# Design review: a nanobody against the HhH-GPD domain-containing protein

One aspartate gives this site its character. It sits on a helix of the target, the HhH-GPD domain-containing protein from viral metagenome, with other acidic side chains close by. The binder is a nanobody that meets this surface with all three of its CDR loops. Every structure and every verdict on binding below was computed, not measured at the bench.

Target sequence: MTDTIICISKDYINADDLVGLQEYFADLQESEFSSEPSWDYIFQKVYLHACLKKRATTAEWLIETVFPKLGAIQQIALRQIFSYGKHLLNHTNI

Starting nanobody: QVQLVESGGGLVQVGGSLRLSCVVSGSLRNVDIMGWYRQAPGKRREMVADIRRFGITDYAGSVKGRFTISRDNAKKTSYLQMNNVKPEDTGVYYCRLLQYGDYWGQGTQVTVSS

The predicted pose of the binder on its target:
């Protein structure tokens, strides 16, 4: 379940399809799970992938919309990835 | 609220062809990973093929080169084209949808006869 959500999210990011990703997350929010996905791990993997692929708008959307829905302890634990994410976004491929 | 309906199963002669269809209905905005699995009597359900939303496919070794999975995103439908069928292809074929959970169809029987 957790790995599937990450895989599908990465496919939308690779395709640069922010609208599709947003629709996918909307369906996730409406869903019931038999076991709780690791939402902090999902956010970390998806956000860093968006940064790696230079999807700045998608990365910003993840921070503004998805990150605030995490629990406070999870947000604190993940805070340091934002500086790494900005580094990935700003690197120029040669 | 999500339902998967398979169609196209039936009797087919060895070396023949058959096309299976799976339609996804319900409130999903998009359909992401679609797949086909099969189960022969007394055996475990096994993967046959899957297709991701943006076209990446994967096949079981036993069907590679003979079966082709495709999809129509507008119709939320996957297709399994079965060519050059063999007796070992006999079984119940299940459509699978992989989103944030697992959804399965009720299955369609495929019987390969000599």
């Amino acid at each position: 379940m957790t790995d599937t959500i990450i895989c599908i999210s990465k496919d939308y990011i690779n395709a640069d399809d922010l609208v599709g990703l947003q629709e996918y997350f909307a369906d996730l929010q409406e869903s019931e799970f038999s076991s709780e996905p690791s939402w902090d791990y999902i956010f970390q993997k998806v956000y860093l992938h968006a940064c790696l692929k230079k999807r700045a708008t998608t990365a910003e959307w993840l921070i503004e919309t998805v990150f605030p829905k995490l629990g406070a302890i999870q947000q604190i634990a993940l805070r340091q990835i934002f500086s790494y994410g900005k580094h990935l976004l700003n690197h120029t491929n040669i | 609220q999500v339902q998967l309906v398979e169609s196209g199963g039936g009797l087919v002669q060895v070396g023949g062809s058959l096309r299976l269809s799976c339609v996804v209905s319900g409130s999903l905005r998009n359909v992401d990973i679609m797949g086909w699995y099969r189960q022969a009597p007394g055996k475990r359900r096994e993967m046959v093929a899957d297709i991701r939303r943006f076209g990446i496919t994967d096949y079981a070794g036993s069907v590679k080169g003979r079966f082709t999975i495709s999809r129509d995103n507008a119709k939320k439908t996957s297709y399994l084209q079965m060519n050059n069928v063999k007796p070992e292809d006999t079984g119940v074929y299940y459509c699978r949808l992989l989103q944030y959970g697992d959804y399965w169809g009720q299955g369609t029987q495929v019987t390969v006869s000599s």

Residues are numbered sequentially along each chain. The aspartate is target Asp27, and target Asp11, Glu23 and Glu30 add to the negative charge. In the starting model, binder Arg29 in CDR1 formed salt bridges with Asp27 and Glu30, and binder Arg52 in CDR2 formed one with Asp11. Binder Phe54 lay against target Tyr12, and binder Tyr100 in CDR3 reached target Phe33.

## Arg53Tyr

Arg53 sits in CDR2, where it lay against target Tyr12. The Arg53Tyr swap was predicted to render the binder far less potent at binding the target, so the parent stayed as it was. The model found no dependable pose for this mutant, so there were no new contacts to read. Loss of a positive charge beside an acidic surface is one possible reason.

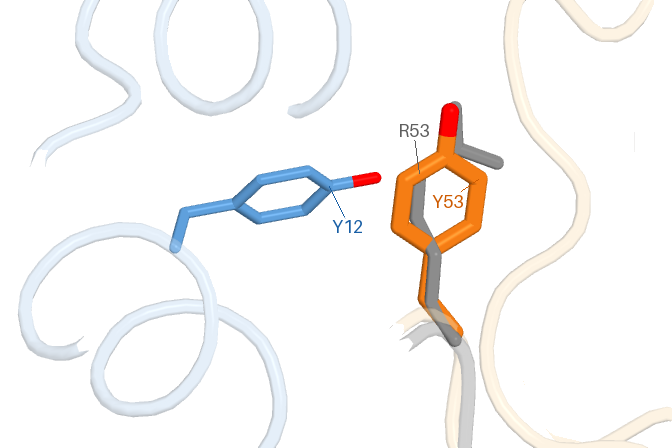
Arg53Tyr beside target Tyr12, with the old side chain in gray, the new one in orange and the target residue in blue. Each close-up shows one of several predicted models, with close polar atoms joined by dashes; the text counts only contacts that most of the models share.

## Leu28Glu

Leu28 of the binder, in CDR1, only grazed target Asp27. With Leu28Glu in place, engagement with the target was predicted to be severely impaired, and the parent was kept. Again the model could not settle on a pose. The likely problem is a charged group where a greasy one had been.

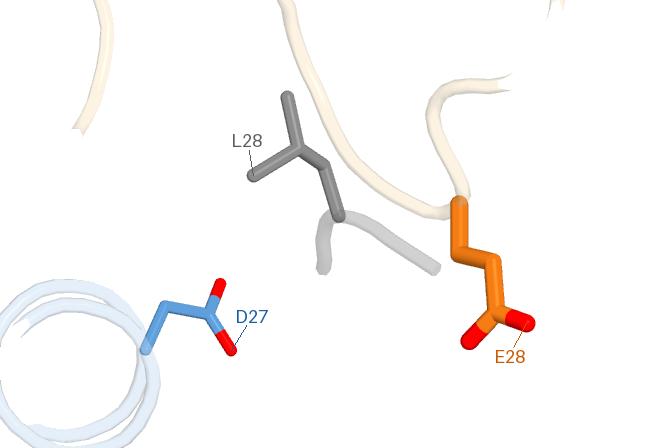
Leu28Glu on the binder, near target Asp27.

## Asn30Thr and Tyr100Ile

Two swaps came together here. Asn30, in CDR1, hydrogen-bonded to target Glu23; Tyr100, in CDR3, packed against target Asp27, Leu28, Ser31 and Phe33. With both swaps, the overall complex was predicted to be more tightly bound, and the double mutant became the parent. Thr30 now packed on Glu23 and Tyr24, and its backbone hydrogen-bonded to Asp27. Ile100 kept its contacts except Ser31. The smaller side chains may have fitted better, but the pair cannot be separated.

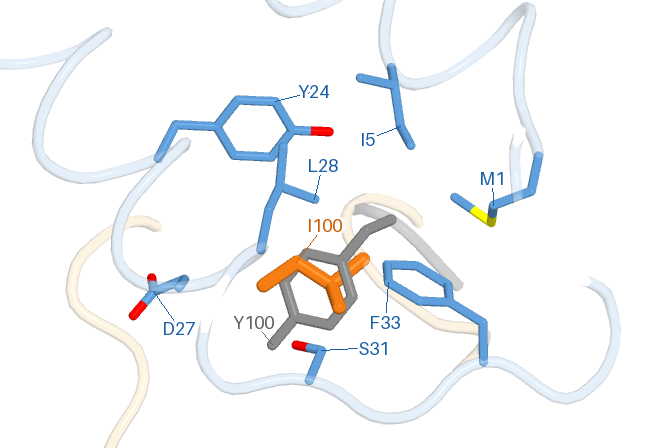
Tyr100Ile among target residues including Asp27, Leu28 and Phe33.

## Ile100Ala

In the new parent, Ile100 packed against target Asp27, Leu28 and Phe33. When Ile100Ala was introduced, the modelled complex was tighter, and this mutant became the parent in turn. Ala100 touched only target Leu28, and the backbone hydrogen bond from binder Gln99 to target Tyr24 disappeared. A gain despite fewer contacts suggests that a small side chain suits this spot, though the contacts alone do not show why.

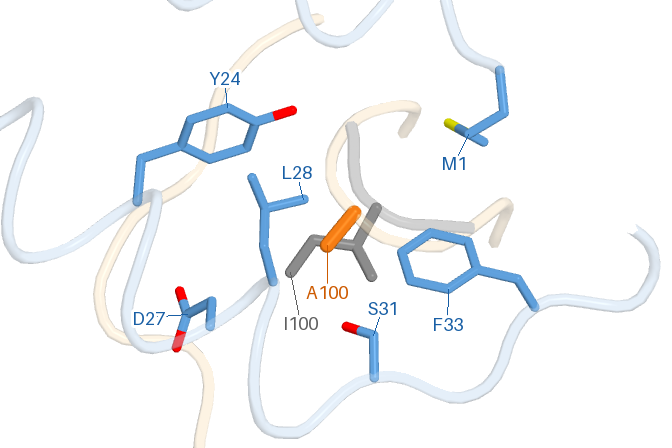
Ile100Ala near target Asp27, Leu28 and Phe33.

## Asp32Trp

Asp32, in CDR1, packed on target Ile8, Tyr12 and Tyr24 and hydrogen-bonded to Tyr12. Judged against the parent, Asp32Trp was predicted to confer greatly diminished binding, and it was not carried forward. No reliable pose emerged. Tryptophan is much larger than aspartate, and its bulk probably did not fit between these neighbors.

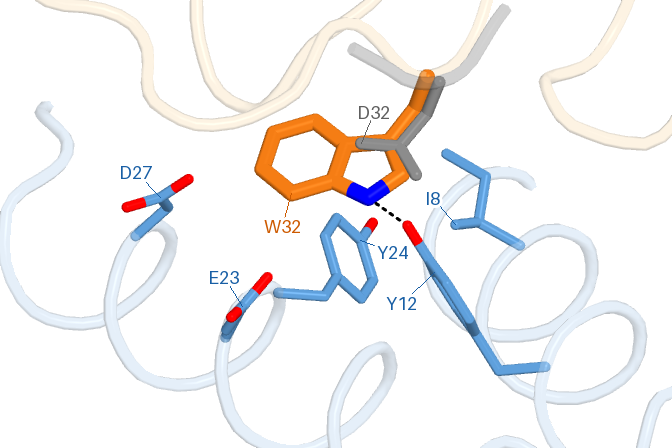
Asp32Trp near target Ile8, Tyr12 and Tyr24.

## Arg53Leu

Arg53 still lay against target Tyr12 in the parent. Arg53Leu was predicted to render the binder far less potent at binding the target, and the parent stood. Leu53 kept the Tyr12 contact, and binder Gln99 even gained hydrogen bonds to target Tyr24 and Asp27, while binder Arg52 lost its contact with Cys7. What leucine could not replace was the positive charge, which probably matters near so many acids.

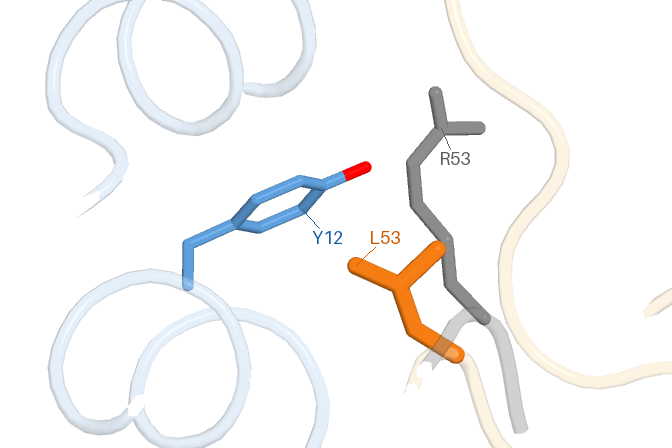
Arg53Leu beside target Tyr12.

## Leu28Val and Arg53Ile

This mutant combined two swaps. In the parent, binder Leu28 packed on target Asp27 and Arg53 on Tyr12. With both changes, engagement with the target was predicted to be impaired, so the parent was retained. Val28 now only brushed Asp27, and Ile53 made slight contact with Asp11 and Tyr12. Weaker packing at both positions and the lost charge at 53 are plausible causes, but the shares of the two swaps are unknown.

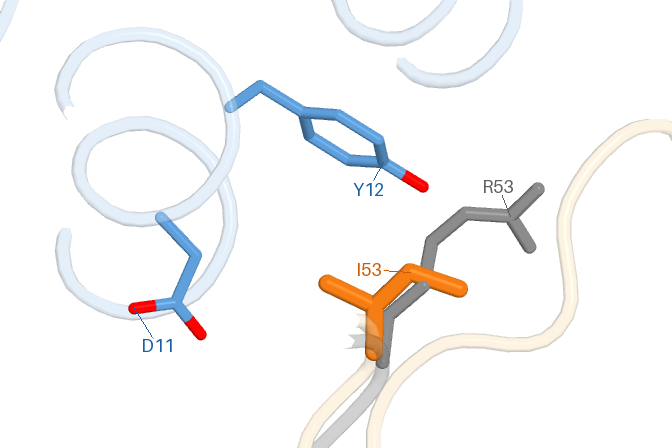
Arg53Ile near target Asp11 and Tyr12.

## Arg29Lys

Arg29, in CDR1, packed on target Glu23, Ala26 and Asp27, formed salt bridges with Asp27 and Glu30, and hydrogen-bonded to Asp27 through its backbone. With Arg29Lys, the overall complex was predicted to be about as tightly bound, and the parent was left unchanged. Lys29 kept the packing and the backbone hydrogen bond, though the modelled salt bridges were gone. Its retained positive charge probably still suited the acidic surroundings.

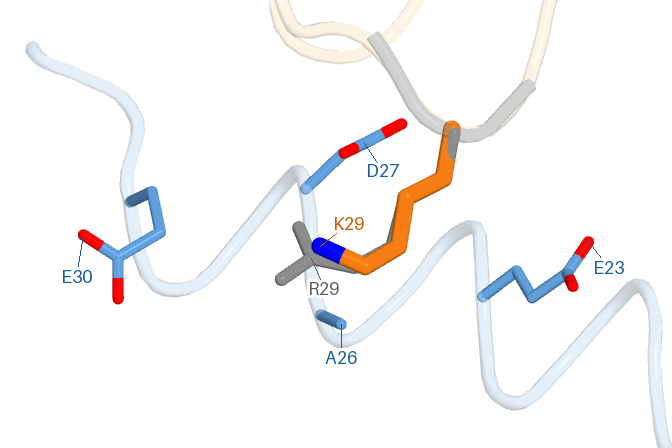
Arg29Lys near target Glu23, Ala26, Asp27 and Glu30.

## Leu28Arg

Leu28 of the binder packed on target Asp27. When Leu28Arg was introduced, the complex was predicted to be far weaker, and the parent remained. Arg28 made no lasting contact with the target, despite the acid nearby. Binder Arg29 also lost its backbone hydrogen bond to Asp27 and its salt bridge with Glu30. A charged side chain seems a poor replacement for leucine here, perhaps because it disturbs its neighbor.

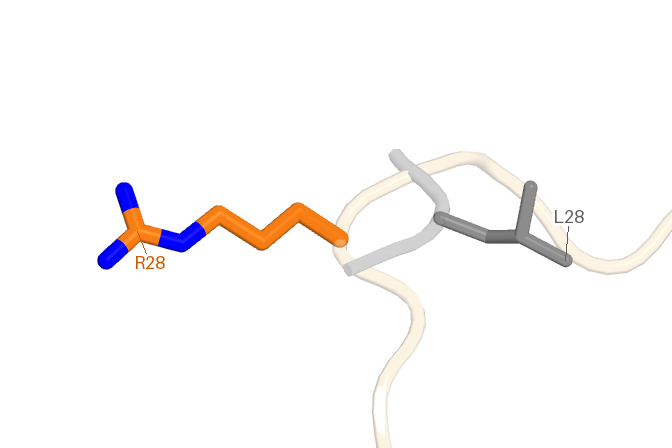
Leu28Arg, with the old binder laid onto the new pose and no target residue close enough to be drawn.

## Asp32Asn

Asp32 again packed on target Ile8, Tyr12 and Tyr24, with a hydrogen bond to Tyr12. Judged against the parent, Asp32Asn was predicted to confer improved binding, and it became the new parent. Asn32 kept every one of those contacts. Binder Arg53 gained a hydrogen bond to Tyr12, and Gln99 regained its backbone hydrogen bond to Tyr24. The simplest inference is that asparagine keeps the size of aspartate but removes a negative charge from an acidic neighborhood.

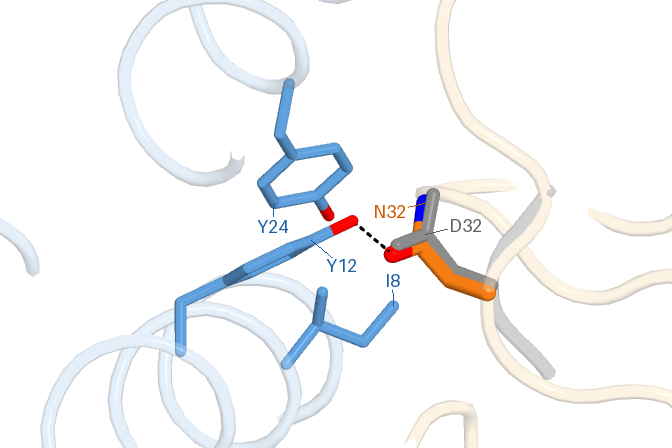
Asp32Asn among target Ile8, Tyr12 and Tyr24.

## Leu28Tyr

Leu28 of the binder still packed on target Asp27. Leu28Tyr was predicted to render the binder less potent at binding the target, so the parent held. Tyr28 kept the Asp27 contact and added a hydrogen bond to target Ser31. The contacts therefore do not explain the loss.

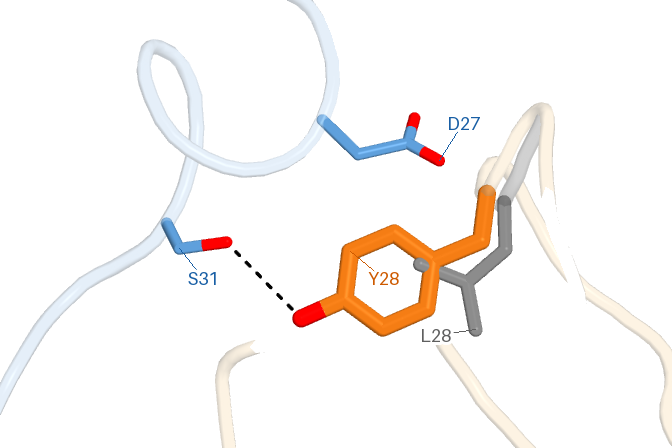
Leu28Tyr near target Asp27 and Ser31.

## Asn32Tyr

Asn32 packed on target Ile8, Tyr12 and Tyr24 and hydrogen-bonded to Tyr12. With Asn32Tyr, engagement with the target was predicted to be severely impaired, and the parent was kept. Tyr32 touched the same three residues, but its hydrogen bond moved to Asp27, and binder Thr30 lost its packing on Tyr24. The larger ring probably crowded the loop.

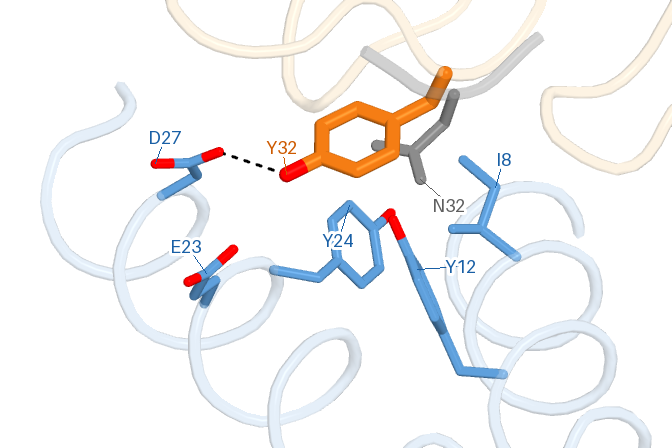
Asn32Tyr near target Ile8, Tyr12, Tyr24 and Asp27.

## Arg52Leu

Arg52, in CDR2, formed a salt bridge with target Asp11. With Arg52Leu, the overall complex was predicted to be more loosely bound, and the parent was not replaced. Leu52 still packed on Asp11, but it cannot pair with the acid's charge, which likely accounts for the loss. The hydrogen bond from binder Arg53 to Tyr12 also went.

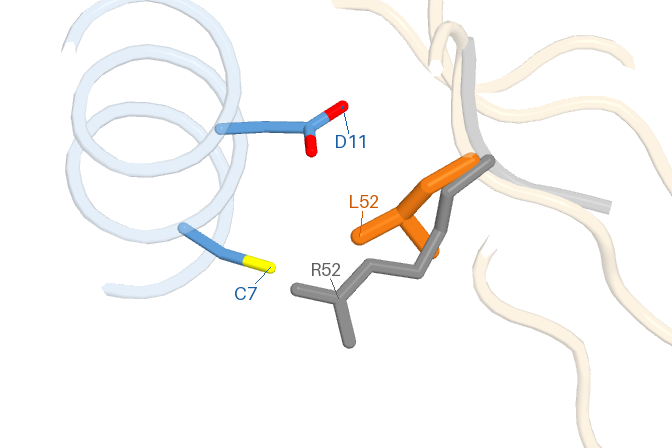
Arg52Leu near target Cys7 and Asp11.

## Phe54Met

Phe54, in CDR2, packed on target Asp11, Tyr12 and Ala15. When Phe54Met was introduced, the complex was predicted to be weaker, and the parent stayed in place. Met54 reached only Ala15, and binder Arg53 lost its hydrogen bond to Tyr12. Methionine lacks the flat aromatic ring, which probably mattered next to Tyr12.

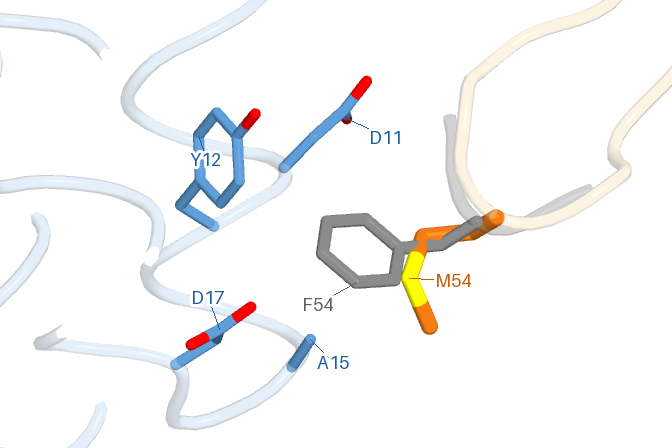
Phe54Met near target Asp11, Tyr12 and Ala15.

## Leu28Lys and Leu98Met

Two swaps were made at once. Binder Leu28 packed on target Asp27, and Leu98, in CDR3, packed on target Thr4. Judged against the parent, the pair was predicted to confer greatly diminished binding, and it was dropped. Lys28 held no steady contact, Met98 only skimmed Thr4 and Ile8, and binder Arg29 lost much of its hold on Glu23, Ala26 and Asp27. A charge at 28 may be to blame, but the effect of Leu98Met alone is unknown.

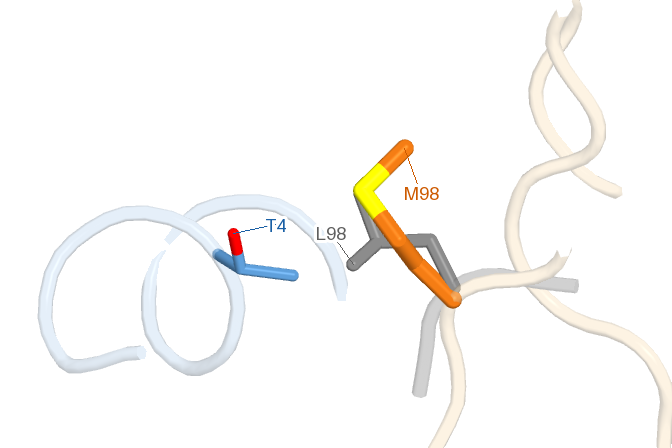
Leu98Met near target Thr4.

## Phe54Trp and Gln99Arg

This mutant also carried two swaps. Phe54 packed on target Asp11, Tyr12 and Ala15, and Gln99, in CDR3, hydrogen-bonded to target Tyr24 through its backbone. Together the swaps were predicted to render the binder far less potent at binding the target, and the parent stood. Trp54 kept all three contacts, and Arg99 added a salt bridge with Asp27. Binder Asn32 and Arg53, however, lost contacts with Tyr12. Extra bulk is a possible cause, but neither swap can be singled out.

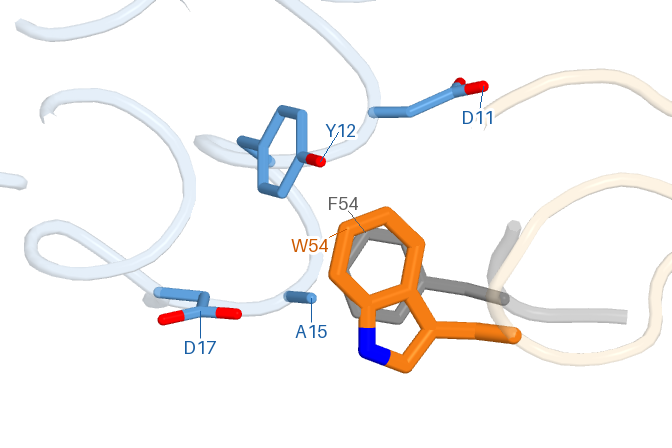
Phe54Trp near target Asp11, Tyr12 and Ala15.

## Arg53Asp

In the parent, Arg53 packed on target Tyr12 and hydrogen-bonded to it. With Arg53Asp, engagement with the target was predicted to be severely impaired, and the parent was unchanged. Asp53 made only glancing contact with Ile8 and Tyr12, and binder Leu28 lost its contact with Asp27. A negative charge facing an acidic surface is the likely fault.

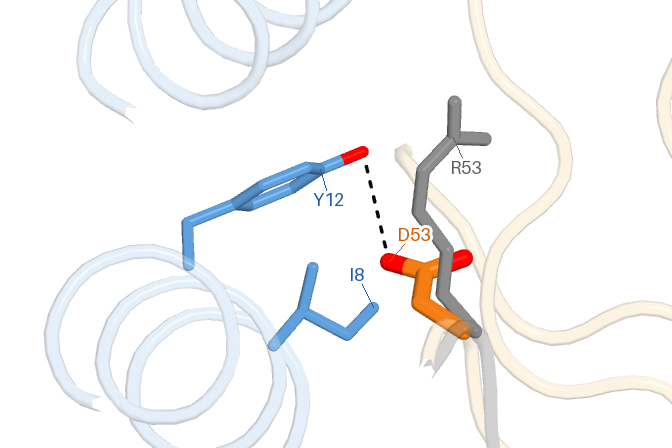
Arg53Asp near target Ile8 and Tyr12.

## The overall best design

The best design was the Asp32Asn mutant, which differs from the start by Asn30Thr, Asp32Asn and Tyr100Ala. It was predicted to bind far better than the starting nanobody, with a confidently modelled interface.

Final sequence: QVQLVESGGGLVQVGGSLRLSCVVSGSLRTVNIMGWYRQAPGKRREMVADIRRFGITDYAGSVKGRFTISRDNAKKTSYLQMNNVKPEDTGVYYCRLLQAGDYWGQGTQVTVSS

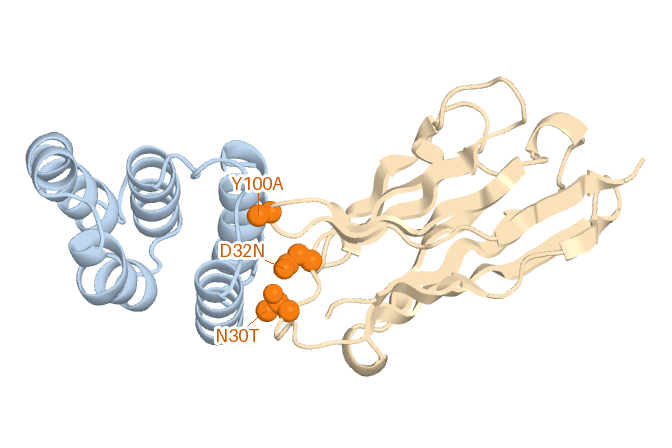
The whole final complex, with the target in pale blue, the binder in pale orange and the side chains that differ from the start as orange spheres.

## What this target wants from a binder

The predictions favor positive charge against the target's acidic helices. Position 29 worked about equally well as arginine or lysine, near Asp27 and Glu30. Position 52 favored arginine, opposite Asp11. Position 53 also favored arginine, beside Tyr12: tyrosine, leucine and aspartate all did far worse, and isoleucine did worse when paired with Leu28Val.

Position 32 favored a small, polar, uncharged side chain. Asparagine beat aspartate, while tryptophan and tyrosine were both heavily penalized. Position 54 favored phenylalanine over methionine; tryptophan was tested only alongside Gln99Arg, so its own effect is open.

Positive charge did not help everywhere. Binder position 28 favored leucine over every replacement, with glutamate and arginine far worse on their own. Valine and lysine were tried only in pairs. At position 100, alanine beat isoleucine. The earlier step from tyrosine came with Asn30Thr, so credit for that gain remains shared.

Leu98 and Gln99 are best left alone until each is tested singly, and Ile33, which packs on target Ile8, was never varied. The predictions advise against acids at 28 and 53, large aromatics at 32, and the loss of arginine at 52 or 53.